A tryptophan on a loop of the target, a tetratricopeptide repeat protein from Maritalea, is the landmark of this binding site. The site also holds tyrosines, phenylalanines and several arginines, and an 82-residue helical minibinder is modelled against it. Every structure and binding outcome described here comes from computation, and none has been measured.

Target sequence: MKFIEKFNSSIRHLNKTDAFAFVDACAEQGDFPPERLGVYRFYVANRFDDYELARQIEQEYHKTYPDQFRRRYLSGGVAIALGNYVEAENHFLKLINYEEETGKFFSIDNALLFLAYIYKIRGDHELVKSTIGRIGDKTVSTWGTGDIPDLSLRDIAEYD

Starting binder sequence: MLEEAKEILEKLENGEVKSQEELEKVAMEAISILEESPTKEIVEVAFKILKAMKELIESEQVKMLYNILQSIVEDYMDKLDN

Co-folded model of the target and the binder:
Amino acid sequence: MKFIEKFNSSIRHLNKTDAFAFVDACAEQGDFPPERLGVYRFYVANRFDDYELARQIEQEYHKTYPDQFRRRYLSGGVAIALGNYVEAENHFLKLINYEEETGKFFSIDNALLFLAYIYKIRGDHELVKSTIGRIGDKTVSTWGTGDIPDLSLRDIAEYD
Amino acid sequence: MLEEAKEILEKLENGEVKSQEELEKVAMEAISILEESPTKEIVEVAFKILKAMKELIESEQVKMLYNILQSIVEDYMDKLDN
Repeated sequence: MKFIEKFNSSIRHLNKTDAFAFVDACAEQGDFPPERLGVYRFYVANRFDDYELARQIEQEYHKTYPDQFRRRYLSGGVAIALGNYVEAENHFLKLINYEEETGKFFSIDNALLFLAYIYKIRGDHELVKSTIGRIGDKTVSTWGTGDIPDLSLRDIAEYD
Repeated sequence: MLEEAKEILEKLENGEVKSQEELEKVAMEAISILEESPTKEIVEVAFKILKAMKELIESEQVKMLYNILQSIVEDYMDKLDN
């Protein structure tokens, strides 16, 4: 049975301690590539609203891989959950700038949507307008977990 | 592994995935394929799978799997660029 099948069936019944022990045991058994351990521990931390631990996991990732920016999508979401909107803004801007500079567009519209959300909370209507204007896929939406919001372009545009 | 990923995408695009339980299964299949064979071609198909799933998601469990799949695509895109 593949790791993700075991994880999906088990995570809904485990407490936080047992969920981490489960993921760590699966890593020890070789059930997924070793570099994926951090992201699965991140999702356990998020599952149990331990956003400070999730943030620490992301800080370790960025120290290990300083030139890899797409992970900042996860880091920005956790910063939102912690109410650290300046930190969240910084993560999303670094991701957006990376994809604009390289032309390798995968997460940019989702990151712009979260960035517009931050500007809406800040009350900066002109930045909200300019940020949503940069979104290419007008059907863009994101799904959060816990305190990370579900967003759509309509929600941001109509929140005013 | 590429053909398996394309079959998942085709099922989603053809409306053959009709329940949240089925959506969980295809999301888990896509995740497994990427963990085993993260080629550029498969990563690109997985990105299309993510787009096709968006309109179908209703349950928190599918949201979790969607977010996991998205993070895998993002991580491998960074690695393939190097």

The tryptophan is the target's W143, against which the binder initially rests K54, I57, K63 and Y66. The binder's fourth helix supplies most of the interface, while its second helix meets the target's N-terminal region. Each design makes one change to the template, meaning the best binder so far, which at first is the starting sequence.

## Design 1: position 35

Relative to the template, changing E to L at position 35 weakens the predicted association with the target. The glutamate, on the second helix, lies against the target's P33, forms a salt bridge with R36 and hydrogen-bonds to Y40. Leucine only grazes Y40. The likely cost is the removal of a charged partner for R36, with little hydrophobic contact in return.

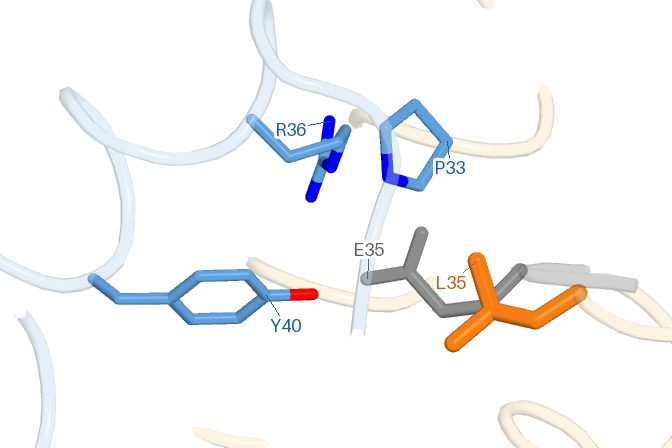
E to L at position 35, with the old side chain in gray, the new one in orange, and target residues P33, R36 and Y40 in blue. Here and below, any dashes link polar atoms that lie close in one sampled model; the text goes by what most predictions agree on, which may be fewer bonds.

## Design 2: position 82

In this model, N to L at position 82 appears to leave the binder no better or worse at binding the target. This last residue of the chain trades a faint contact with the target's Q68 for an equally faint one with K104. Neither side chain seems engaged enough to matter.

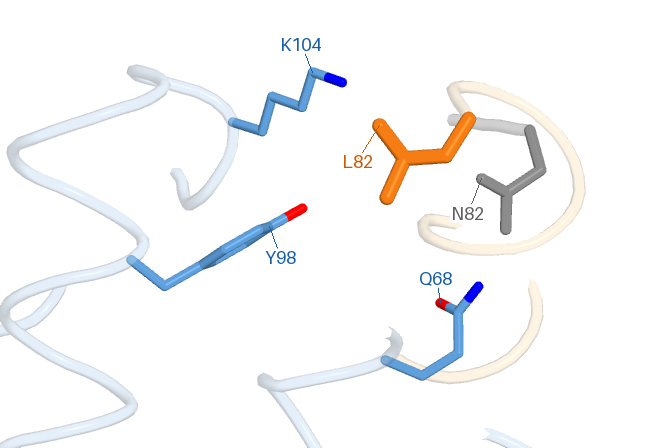
N to L at position 82, with target residues Q68, Y98 and K104.

## Design 3: position 28

When M to R at position 28 is applied, predicted binding weakens sharply. Methionine, on the second helix, sits against the target's I4, E5 and N8. Arginine keeps those neighbours and adds a salt bridge to E5, so its contacts do not explain the large loss. One possibility is that shielding a charged group from water here costs more than the bridge repays.

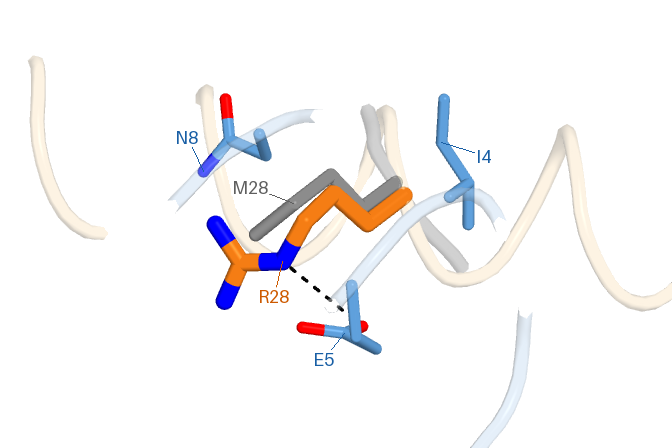
M to R at position 28, with target residues I4, E5 and N8.

## Design 4: position 81

Compared with the template, D to E at position 81 does not appreciably alter the predicted association. Aspartate, at the end of the fourth helix, pairs with the target's R70 and K104 and hydrogen-bonds to Y98. The longer glutamate merely leans on K104. These polar links may be worth little because water competes for them near the chain's end.

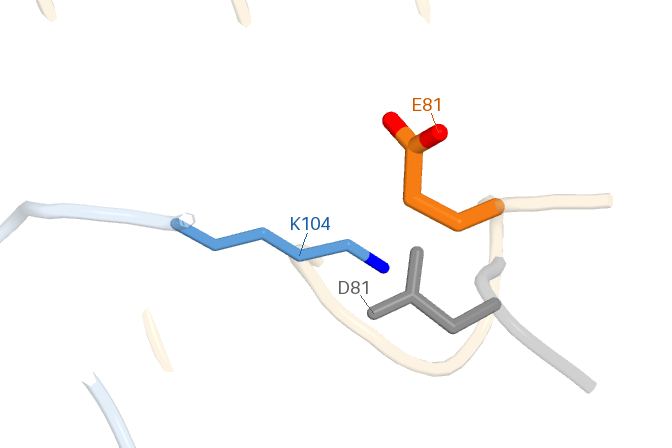
D to E at position 81, with the old binder superimposed on the new pose beside target residue K104.

## Design 5: position 71

In the model, S to D at position 71 appears to leave binding about as strong as before. Serine, midway along the fourth helix, touches the target's Y43 and L74. Aspartate hydrogen-bonds to Y43 and forms salt bridges with R70 and R71, but the binder's D75 loses its own bridge to R71. The gains and losses may simply cancel.

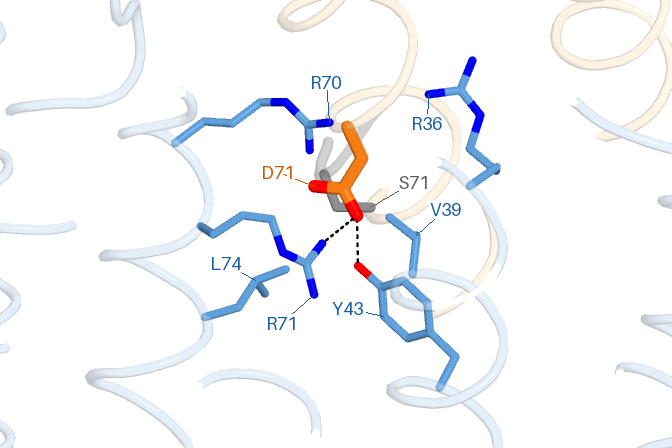
S to D at position 71, with target residues including Y43, R70, R71 and L74.

## Design 6: position 78

With D to M at position 78, binding is expected to persist essentially unchanged. This fourth-helix aspartate rests against the target's Q68 and holds R70 through both a salt bridge and a hydrogen bond to its backbone. Methionine only brushes the target's D67, Q68 and Y98. As at position 81, an individual link to R70 seems dispensable.

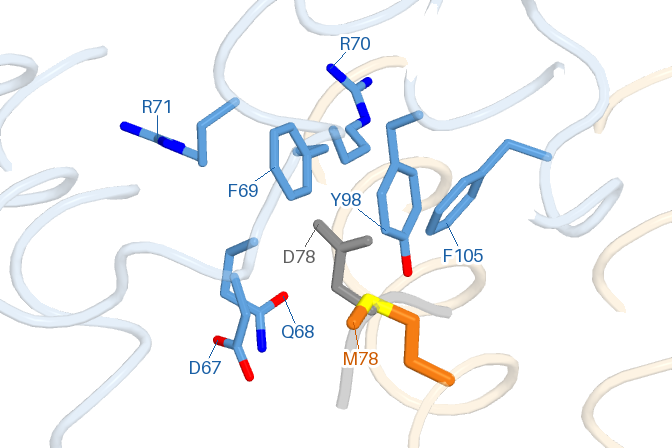
D to M at position 78, with target residues including D67, Q68, R70 and Y98.

## Design 7: position 61

Relative to the template, Q to F at position 61 leaves the computed association much the same. Glutamine, early in the fourth helix, hydrogen-bonds to the side chain and backbone of the target's N8. Phenylalanine cannot do so and lies against I11 and R12, plausibly making up the difference with nonpolar contact.

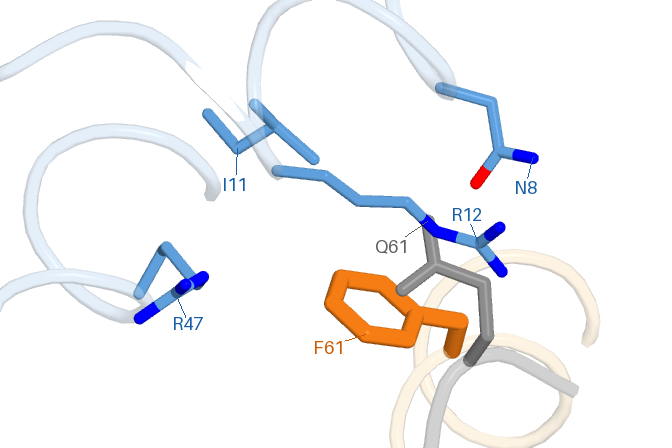
Q to F at position 61, with target residues N8, I11, R12 and R47.

## Design 8: position 63

In this model, K to M at position 63 appears to make the binder worse at binding the target. Lysine, on the fourth helix, lays its chain against the target's W143 and pairs its charge with D150. Methionine has a similar reach but no charge, so the bridge disappears, and little contact with W143 survives. The charge may be what holds the side chain along the ring.

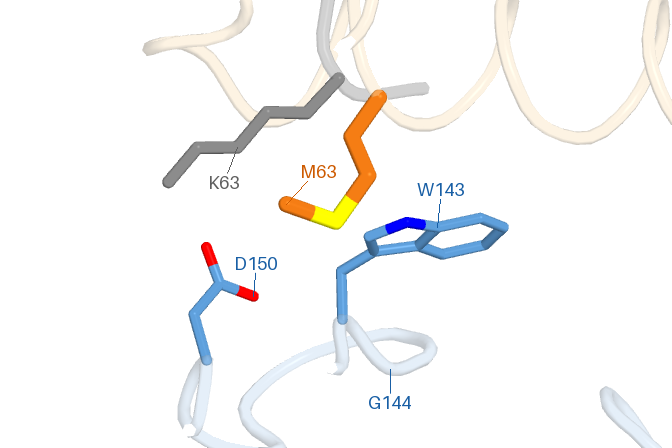
K to M at position 63, with target residues W143, G144 and D150.

## Design 9: position 70

When Q to K at position 70 is applied, predicted binding holds about steady. Glutamine, on the fourth helix, scarcely reaches the target's Y73 and N110. Lysine finds a hydrogen bond to S107, but such a bond from a slender, flexible side chain apparently adds little. The starting sequence remains the template.

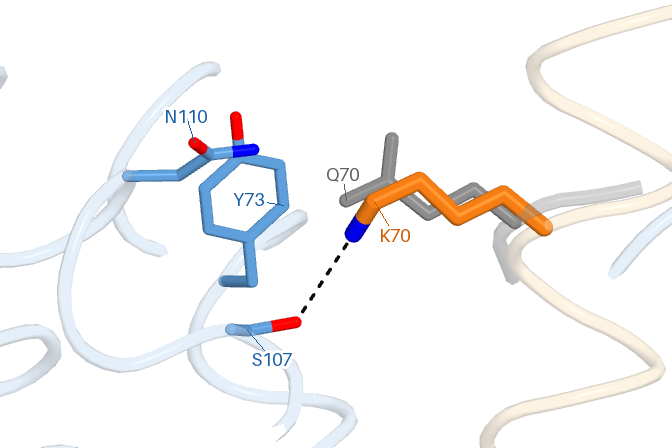
Q to K at position 70, with target residues Y73, S107 and N110.

## Design 10: position 24

Against the template, E to R at position 24 weakens the modelled association. Glutamate, on the second helix, hydrogen-bonds to the target's N8 and forms a salt bridge with R12. Arginine keeps only a glancing contact with N8. Reversing the charge removes an attraction to R12 and probably introduces some repulsion.

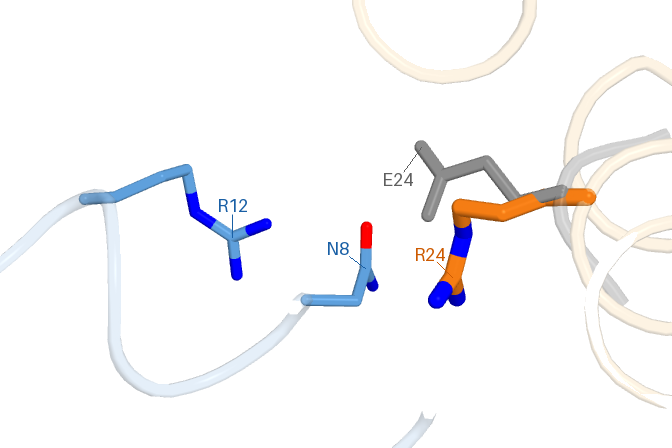
E to R at position 24, with target residues N8 and R12.

## Design 11: position 67

In this model, N to G at position 67 appears to leave the binder better at binding the target. Asparagine, on the fourth helix, presses against the target's Y43 and hydrogen-bonds to the backbone of W143, whereas glycine hardly meets Y43. Elsewhere, the binder's L50, K54 and M64 gain contacts with the target's F106, N110 and Y43 respectively, while some other contacts lapse.

Glycine usually destabilizes a helix, but removing the side chain here may let the surfaces settle together more comfortably. This design becomes the template.

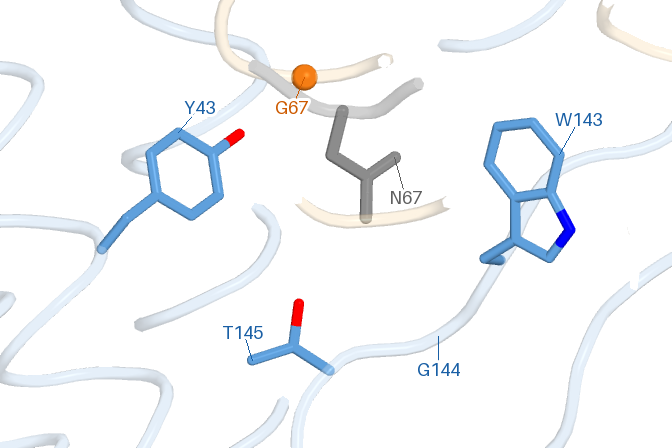
N to G at position 67, with target residues Y43, W143, G144 and T145.

## Design 12: position 63

With K to R at position 63, the hold on the target is expected to stay about the same. Arginine reproduces both the contact with the target's W143 and the salt bridge to D150. Taken with the methionine result, this suggests that either long, positive side chain can serve here. The template keeps lysine.

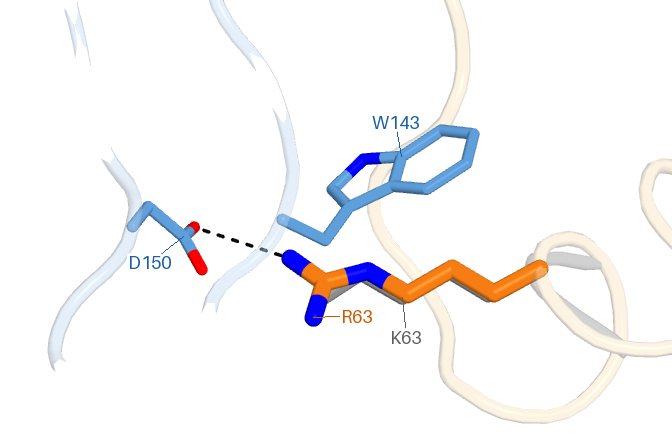
K to R at position 63, with target residues W143 and D150.

## Design 13: position 67

Relative to the template, G to E at position 67 weakens the predicted association. Glutamate restores close contact with the target's Y43, but the binder's M64 loses its contact with that ring and K63 loses its bridge to the target's D150. Both asparagine and glutamate touch more than glycine and fare worse, which suggests that room is limited at this position.

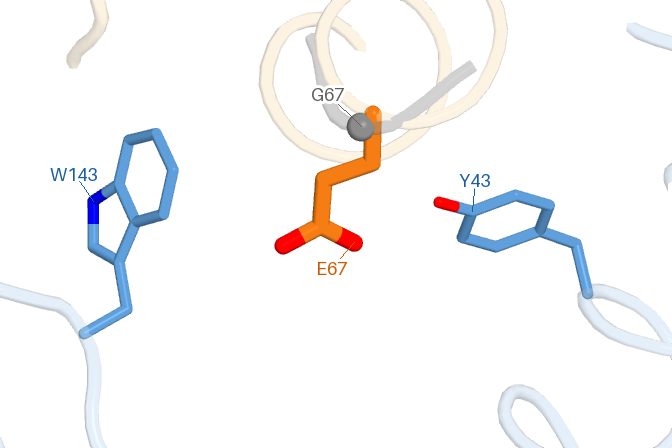
G to E at position 67, with target residues Y43 and W143.

## Design 14: position 24

As modelled, E to H at position 24 appears to make the binder less able to bind. Histidine preserves a hydrogen bond to the target's N8 but, being mostly neutral, offers no salt bridge to R12. The binder's Q61 also loses its hydrogen bonds to N8. Hydrogen bonding alone seems an inadequate substitute for the acid.

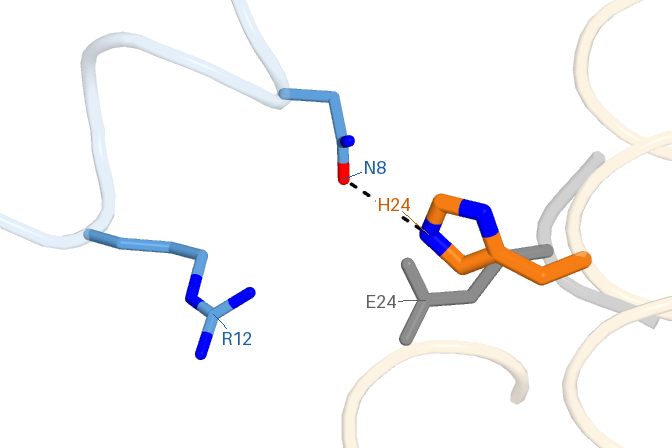
E to H at position 24, with target residues N8 and R12.

## Design 15: position 24

When E to Y at position 24 is applied, binding is expected to weaken. Tyrosine only skims the target's N8 and R12, and the binder's Q61 again lets go of N8. Arginine, histidine and tyrosine all lack glutamate's negative charge, so the lost pairing with R12 is the simplest shared explanation.

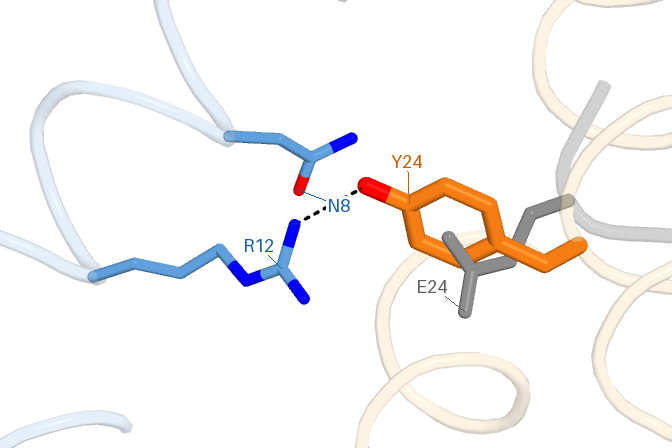
E to Y at position 24, with target residues N8 and R12.

## Design 16: position 70

Relative to the template, Q to W at position 70 strengthens the predicted association. In the glycine-bearing template, glutamine touches the target's F106 and hydrogen-bonds to S107. Tryptophan spreads across Y73, F106, S107, N110 and W143. Its broad, rigid ring probably fills an aromatic-lined space that glutamine and lysine leave partly empty.

Nearby contacts also shift: the binder's K54 gains a salt bridge to the target's D150, while the binder's I57 and K63 part from W143. This design becomes the template.

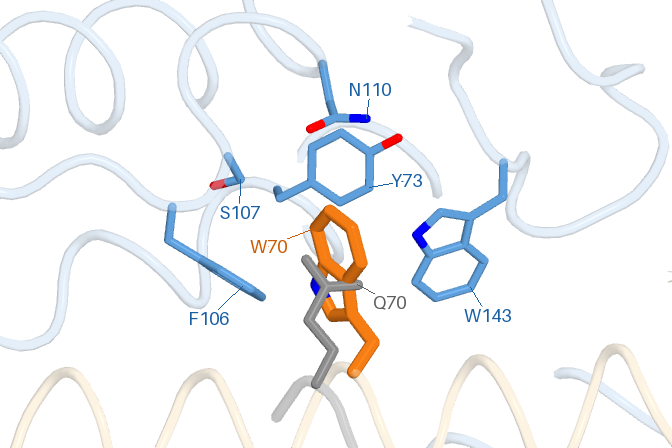
Q to W at position 70, with target residues Y73, F106, S107, N110 and W143.

## Design 17: position 61

In this model, Q to W at position 61 appears to leave the binder no better or worse at binding. Glutamine now hydrogen-bonds to the target's R47 as well as N8. Tryptophan gives up those bonds and rests against R12 and R47. As with phenylalanine, ring contact seems to replace polar contact at roughly equal value, and glutamine stays.

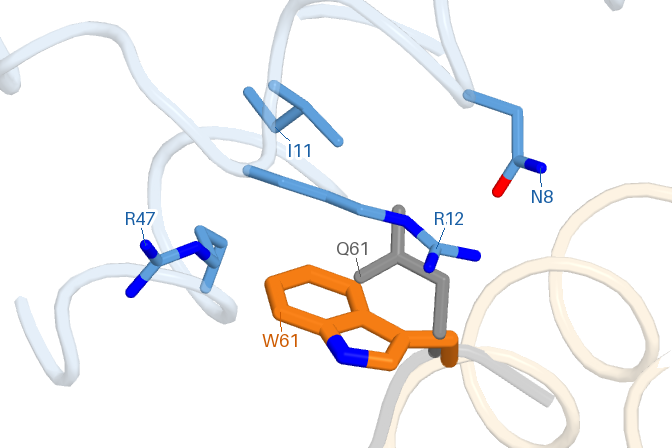
Q to W at position 61, with target residues N8, I11, R12 and R47.

## What the target wants from a binder

The best design carries N to G at position 67 and Q to W at position 70. It is predicted to bind far better than the starting binder, and its interface is modelled with confidence.

Final binder sequence: MLEEAKEILEKLENGEVKSQEELEKVAMEAISILEESPTKEIVEVAFKILKAMKELIESEQVKMLYGILWSIVEDYMDKLDN

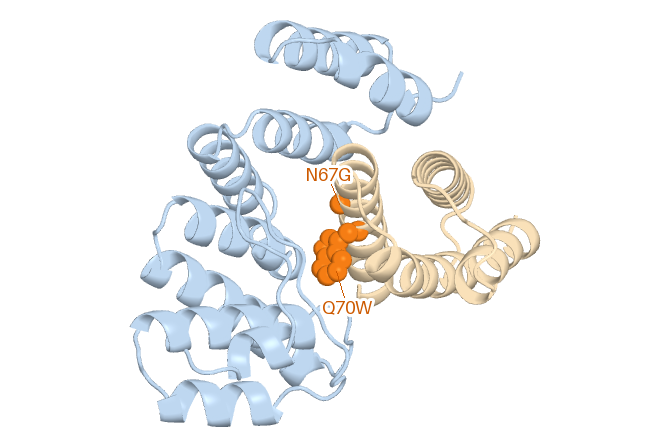
The whole final complex, with the target in pale blue, the binder in pale orange, and the changes at positions 67 and 70 as orange spheres.

On the binder's fourth helix, the predictions favor glycine at 67, opposite the target's Y43, and tryptophan at 70, among the target's Y73, F106 and W143. The binder's M64, L65 and I68 cover a largely nonpolar patch that includes the target's I4, F7 and I11, although no design tests them. On the second helix, methionine is strongly preferred to arginine at 28.

Around these contacts, the predictions favor complementary charges: glutamate at 24 for the target's R12, glutamate at 35 for its R36, and lysine or arginine at 63. That last preference comes from designs without W70. In the final complex, the binder's K54 pairs with the target's D150, and K63 bonds to the backbone of the target's G144.

Binder positions 61, 71, 78, 81 and 82 tolerate the changes tried without benefiting, so a new salt bridge or ring is no guarantee of stronger predicted binding. The changes to avoid, by these predictions, are removing the acid at 24 or 35, removing the positive charge at 63, placing arginine at 28, and crowding position 67.